# Designing a nanobody against a PIN-family toxin

The target, a putative toxin-antitoxin system toxin component of the PIN family from Kosmotogaceae: MRIVLDTNVLVSALINPYGKPAAVLNAILSRFVVPCYDARIIDEYERVLRRPRFQFSNDDIRSLLDFFLREGSFGSPEPVSIKLPDLSDLPFVEVARASGAPIVTGNAKHFPENLARVMSPAMLVDVIHKRY

The starting binder, a nanobody: QVQLQESGGGLVQAGGSLRLSCAASGRIENLIGMGWFRQAPGKEREFVAAILLFSGRTYDADSVKGRFAISRDNAKNTVYLQMNSLKPEDTAVYYCAARVNLLDYRNPSNYDYWGQGTQVTVSS

This is the structural model for those sequences.
Amino acid sequence: MRIVLDTNVLVSALINPYGKPAAVLNAILSRFVVPCYDARIIDEYERVLRRPRFQFSNDDIRSLLDFFLREGSFGSPEPVSIKLPDLSDLPFVEVARASGAPIVTGNAKHFPENLARVMSPAMLVDVIHKRY
Amino acid sequence: QVQLQESGGGLVQAGGSLRLSCAASGRIENLIGMGWFRQAPGKEREFVAAILLFSGRTYDADSVKGRFAISRDNAKNTVYLQMNSLKPEDTAVYYCAARVNLLDYRNPSNYDYWGQGTQVTVSS
Repeated sequence: MRIVLDTNVLVSALINPYGKPAAVLNAILSRFVVPCYDARIIDEYERVLRRPRFQFSNDDIRSLLDFFLREGSFGSPEPVSIKLPDLSDLPFVEVARASGAPIVTGNAKHFPENLARVMSPAMLVDVIHKRY
Repeated sequence: QVQLQESGGGLVQAGGSLRLSCAASGRIENLIGMGWFRQAPGKEREFVAAILLFSGRTYDADSVKGRFAISRDNAKNTVYLQMNSLKPEDTAVYYCAARVNLLDYRNPSNYDYWGQGTQVTVSS
């Protein structure tokens, strides 16, 4: 199953290892779920994860991002002219539209559902449990 | 919860080899990494080696680099420590540990689960 992972879900997974965001990340790391991305998305993941307040190991950040690059699905979607509440969300919408994968986010109001399919972390975990 | 069971410790002559095993059981799906620490009498527990379970990426302490190697099986529920060219200074209780975070893997406080330890004794 393929998804587009919102950066905030990735951060939440690494801060709270026992929540639904963490269960989504664990499904990715176990290869049950395939993250779809492009260069803009990976750059955002790296920039956000390296923020000093999180105190994540730089070695571990690199290993995680290398895993996404190796095991995930790179997309190169055509740009679309669409008004979004936050223009930094445009890469996630563009990759989701090109791949047909849902955006997994705790912030559904950032992603109008007419543009791409949206799922919460809890909804995805339920889907995973029913299939596997 | 997660239970860790070490095995493979014992007495060995200097220059010899041992292989430690650590089997993880219970709710292991949230484990991010595993590692080995050691503690000699009167000393603090020190980092030996760590592995990220999702990638197989390994890290070694400088004191054991080139002599010890951490590895895992494909089921991701067992990790190993291959110890070669053993020295008397390697004599310690070796502890397996598991973590659910990406914080500093060298810091034992970042590991949530611990085994009971296995004694390794290296004689001259």

The site spans target helices bearing Leu14, Asn26, Leu29, Asp59, Asp60, Ser63, Leu64 and Phe67, and loops bearing Pro17, Tyr18 and Gln55 to Ser57. Numbering runs sequentially along each chain and follows no antibody scheme.

All structures and outcomes here are computed predictions, not measurements. Each candidate makes substitutions in the baseline, the best binder so far, which is initially the starting nanobody.

## 1. Positions 52 and 105

True or false: valine in place of Leu52, with histidine in place of Tyr105, changes predicted binding very little?

False; predicted binding deteriorates. In the baseline, Leu52 in CDR2 rests against target Asp60, and Tyr105 in CDR3 hydrogen-bonds to target Asp59. The candidate cannot be placed reliably. Both replacements are shorter, so either might fall short of its partner.

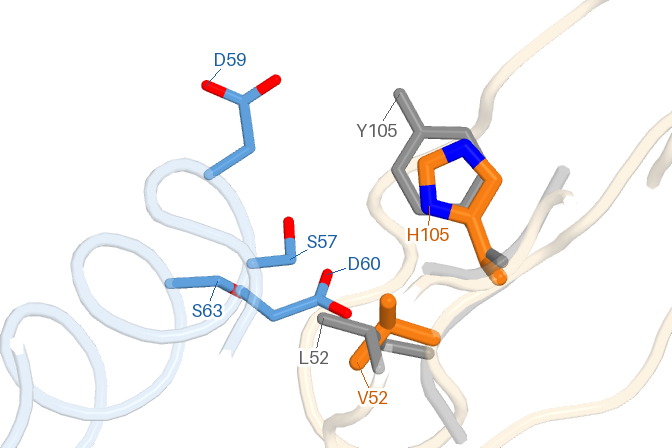
Val52 and His105 near target Asp59 and Asp60, with old side chains gray, new ones orange and target residues blue. Each close-up shows one of several predicted models, with close polar atoms joined by dashes; the discussion ignores those that don't recur across predictions.

## 2. Position 32

If we introduce asparagine in place of Ile32, should we expect the binder to improve?

No, expect a decline. Ile32 in CDR1 only grazes target Asn26 and Leu29, yet the modelled pose becomes uncertain with asparagine. Such light contacts do not explain the loss.

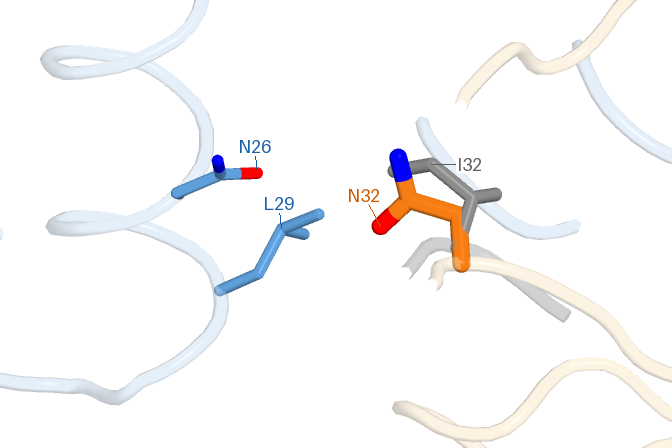
Asparagine in place of Ile32, beside target Asn26 and Leu29.

## 3. Positions 55 and 59

Do proline in place of Ser55 and histidine in place of Tyr59 make a better or a worse binder?

A worse one, by prediction, with no dependable pose. In CDR2, Ser55 brushes target Ser63, while Tyr59 lies against target Asp59 and hydrogen-bonds to Asp60 and Ser63. Proline may distort the loop, but its effect cannot be separated from that of histidine.

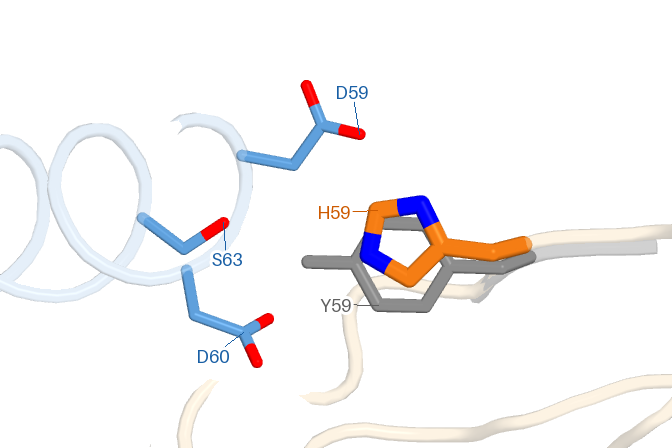
Histidine in place of Tyr59, near target Asp59, Asp60 and Ser63.

## 4. Position 99

True or false: aspartate in place of Arg99 leaves predicted binding about the same?

False; it deteriorates sharply. Arg99 in CDR3 forms a salt bridge with target Asp60. Aspartate would bring a negative charge toward another, which probably explains why no convincing pose emerges.

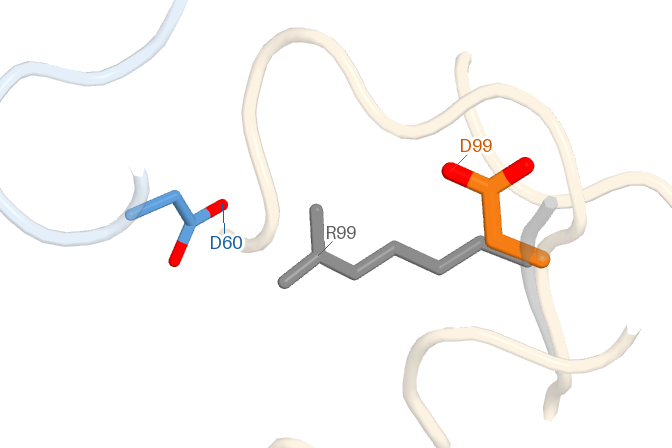
Aspartate in place of Arg99, laid onto the baseline pose near target Asp60.

## 5. Position 54

With aspartate in place of the binder's Phe54, should we expect an improvement?

No, expect a steep decline. This CDR2 ring nestles against target Leu29, Ser63, Leu64 and Phe67, a mostly hydrophobic patch. The candidate's placement is uncertain, but a small, charged side chain would cover little of that surface and be costly to bury.

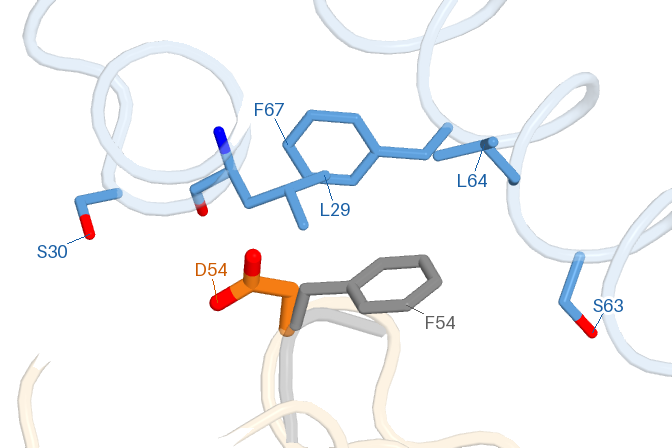
Aspartate in place of Phe54, laid onto the baseline pose near target Leu29, Ser63, Leu64 and Phe67.

## 6. Positions 29 and 54

Is the binder better or worse with aspartate in place of Glu29 and leucine in place of Phe54?

Much worse, the prediction says, and its pose is unresolved. Glu29 in CDR1 has only glancing contact with target Asn26, making the lost ring the likelier cause. Leucine is hydrophobic but may fill the patch poorly, though the pairing leaves this unproven.

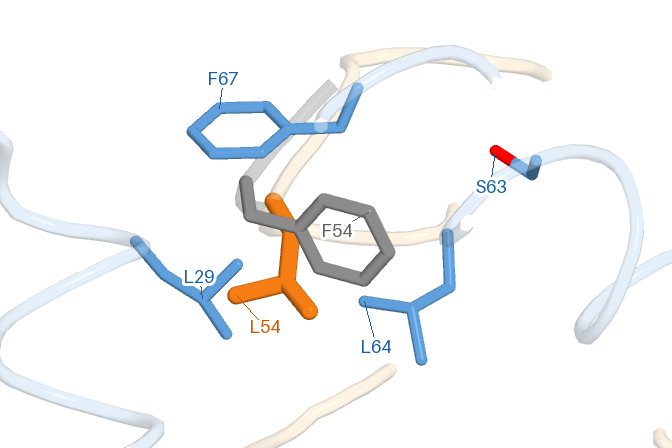
Leucine in place of Phe54, near target Leu29, Ser63, Leu64 and Phe67.

## 7. Position 52

True or false: tyrosine in place of Leu52 makes little difference to predicted binding?

False; it falls a long way. Leucine fits against target Asp60, whereas the tyrosine candidate finds no reliable position. The larger ring may crowd the target's helix.

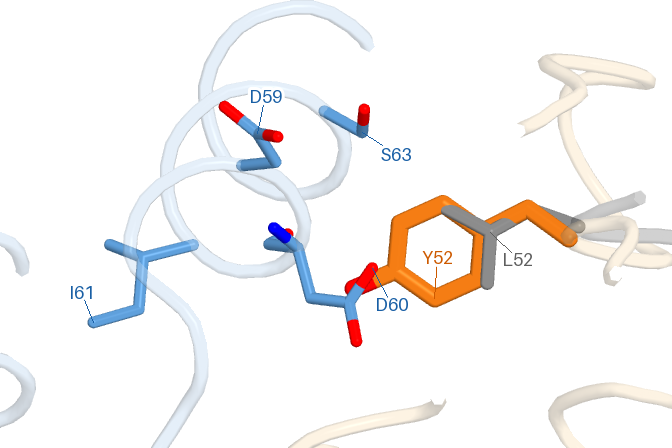
Tyrosine in place of Leu52, near target Asp59, Asp60, Ile61 and Ser63.

## 8. Positions 54 and 102

If we put leucine in place of Phe54 and asparagine in place of Leu102, is improvement likely?

No, expect a large decline. Leu102 in CDR3 packs against target Leu14, Asp60 and Leu64, and its backbone hydrogen-bonds to that of target Ser57. No trustworthy pose remains. Both substitutions plausibly erode hydrophobic packing, in unknown shares.

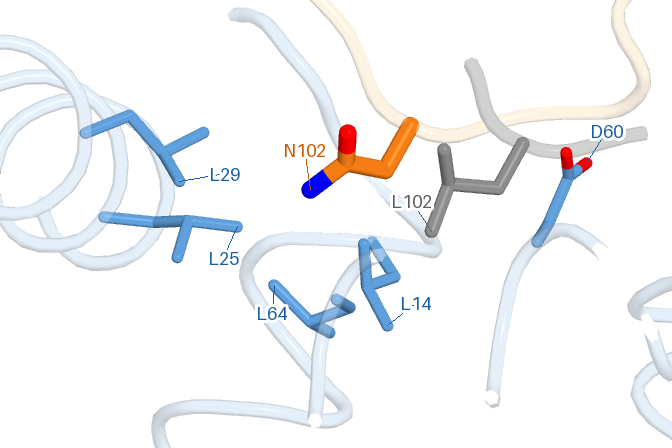
Asparagine in place of Leu102, near target Leu14, Asp60 and Leu64.

## 9. Positions 32 and 52

Would phenylalanine in place of Ile32, with asparagine in place of Leu52, give a better or a worse binder?

A worse one in the model, which cannot settle on a pose. Phenylalanine adds rigid bulk near target Asn26 and Leu29, while asparagine puts a polar group where leucine meets target Asp60. Either could be responsible.

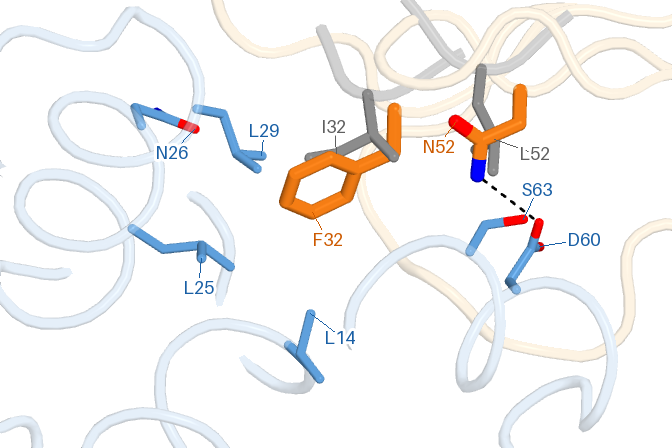
Phe32 and Asn52, near target Asn26, Leu29 and Asp60.

## 10. Positions 30 and 54

True or false: leucine in place of Asn30, with arginine in place of Phe54, hardly alters predicted binding?

False; it deteriorates greatly, and the placement is doubtful. Leucine cannot reproduce the hydrogen bond from Asn30 in CDR1 to target Asn26, and arginine brings charge to the hydrophobic patch. Both may contribute.

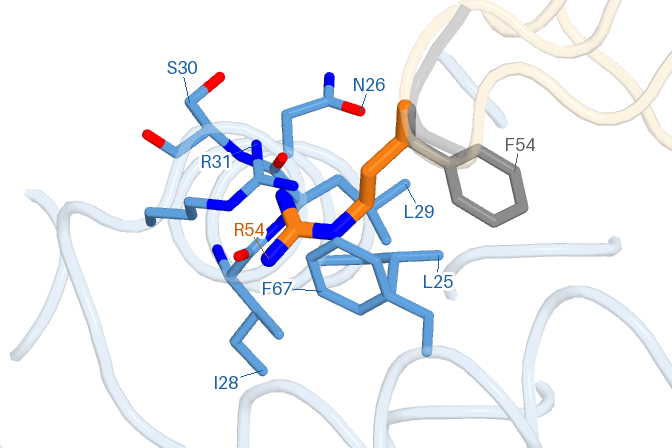
Arginine in place of Phe54, laid onto the baseline pose near target Leu29 and Phe67.

## 11. Positions 55 and 59

Should we expect a gain from asparagine in place of Ser55 and threonine in place of Tyr59?

Yes, a large one. Asn55 hydrogen-bonds to target Ser63, which serine only brushed. Thr59 makes no lasting contact, so the tyrosine's interactions with target Asp59, Asp60 and Ser63 prove dispensable here. The new bond may help, or the smaller residue may let the loop sit better. Both substitutions enter the baseline.

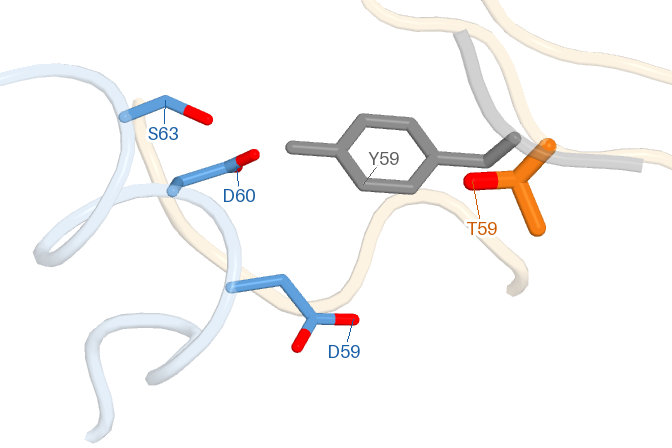
Threonine in place of Tyr59, near target Asp59, Asp60 and Ser63.

## 12. Position 55

Does isoleucine in place of Asn55 turn this into a better or a worse binder?

A far worse one, as computed, with no credible pose. Isoleucine's side chain cannot hydrogen-bond to target Ser63, and its branching next to the backbone may also suit this loop poorly.

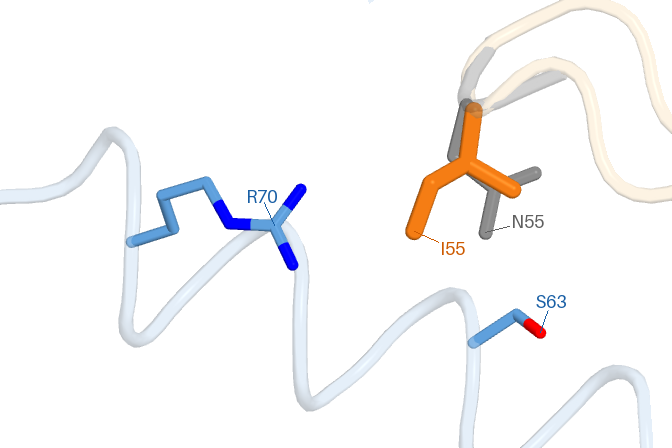
Isoleucine in place of Asn55, near target Ser63 and Arg70.

## 13. Positions 100 and 105

True or false: threonine in place of Val100, with lysine in place of Tyr105, changes predicted binding very little?

False; it improves. In CDR3, Thr100 rests on target Pro17 just as the similarly shaped valine does. Lys105 trades tyrosine's hydrogen bond to target Asp59 for salt bridges with Asp59 and Asp60. Charge pairing is the likelier explanation, although lysine is not tested alone. Both substitutions are carried forward.

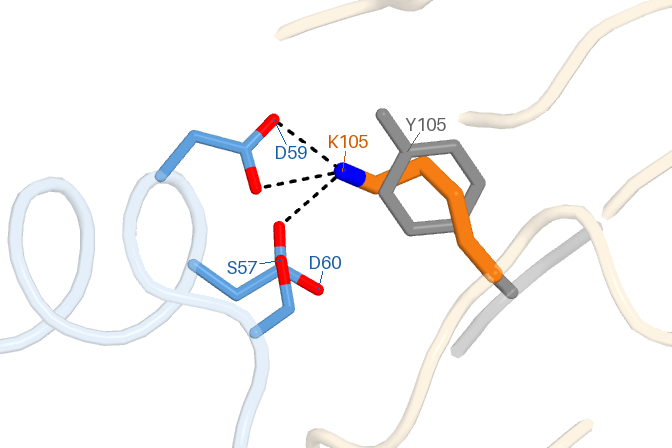
Lysine in place of Tyr105, near target Ser57, Asp59 and Asp60.

## 14. Positions 55 and 105

If we introduce valine in place of Asn55 and tyrosine in place of Lys105, should the binder improve?

No, a decline is expected. Asn55, now only skimming target Ser63 and Arg70, gives way to a valine lying against target Phe67. Tyr105 hydrogen-bonds to target Asp59 and leans on Asp60, but lysine's salt bridges are gone. The binder's Arg57 gains contacts with Asp59 and a salt bridge to Asp60, apparently without compensating.

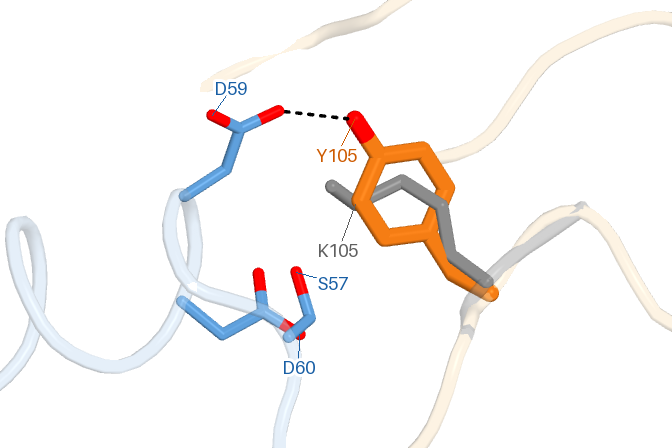
Tyrosine in place of Lys105, near target Ser57, Asp59 and Asp60.

## 15. Position 32

Is a binder with arginine in place of Ile32 better or worse?

Better, according to the prediction. Isoleucine now just grazes target Leu29, whereas arginine packs against it and hydrogen-bonds to target Asn26. A long, flexible chain with a polar tip seems to offer reach that asparagine lacks. Although the binder's Leu102 loses its packing against target Phe56, this candidate becomes the baseline.

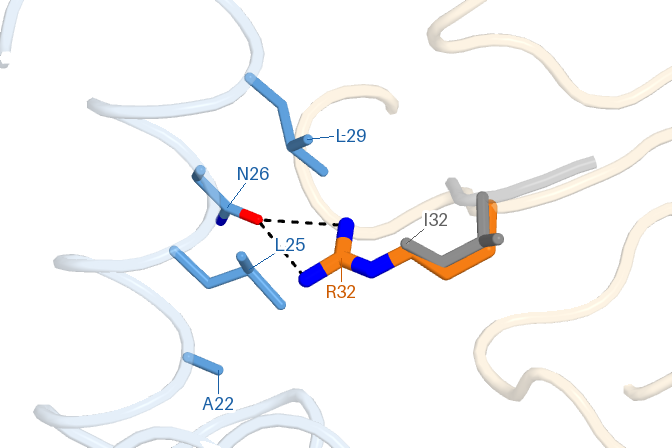
Arginine in place of Ile32, near target Ala22, Leu25, Asn26 and Leu29.

## 16. Positions 52 and 103

True or false: valine in place of both Leu52 and Leu103 has little effect on predicted binding?

False; it drops markedly. Val52 scarcely reaches target Asp60, while Val103 in CDR3 keeps leucine's contacts with target Gln55 and Phe56. This points toward position 52, without clearing position 103.

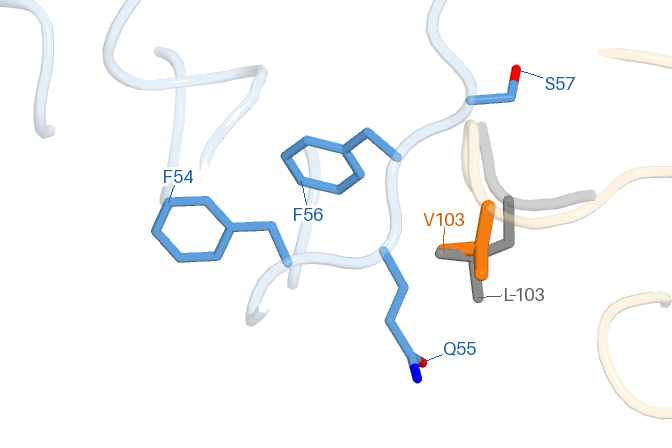
Valine in place of Leu103, near target Gln55 and Phe56.

## What this target wants

The best design is candidate 15: QVQLQESGGGLVQAGGSLRLSCAASGRIENLRGMGWFRQAPGKEREFVAAILLFNGRTTDADSVKGRFAISRDNAKNTVYLQMNSLKPEDTAVYYCAARTNLLDKRNPSNYDYWGQGTQVTVSS

It carries Arg32, Asn55, Thr59, Thr100 and Lys105. Its interface is modelled with confidence, and its predicted binding far exceeds that of the starting nanobody.

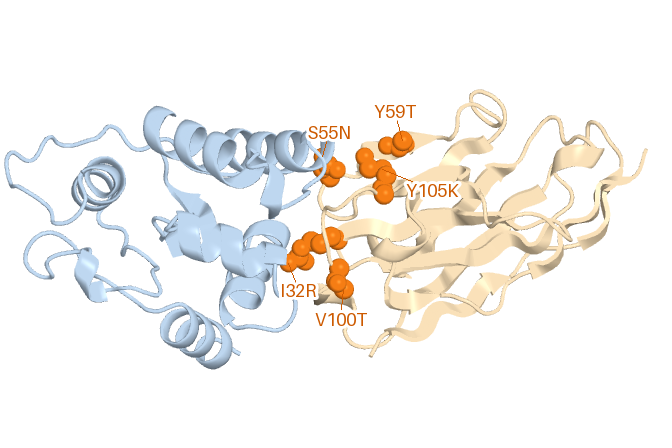
The final complex, with the target pale blue, the binder pale orange and side chains that differ from the start as orange spheres.

The predictions favor a hydrophobic centre: the binder's Phe54 on target Leu29, Leu64 and Phe67, Leu102 against target Leu14, and Leu103 against target Phe56. Beside it, they favor positive charge, with Arg99 and Lys105 facing the acidic pair Asp59 and Asp60, and a leucine at 52 resting on Asp60.

At the rim, binder Asn30 and Arg32 hydrogen-bond to target Asn26, Thr100 sits on target Pro17, and Tyr113 hydrogen-bonds to target Tyr18. Asn55 with a small Thr59 is favored as a pair, though neither keeps a firm contact in the final model.

The predictions argue against acidic residues at 54 or 99, tyrosine at 52, asparagine at 32 and isoleucine at 55. Every candidate that replaces Phe54 or Leu52 fares worse, though most of those candidates, like those altering Asn30, Leu102 or Leu103, also carry a second substitution.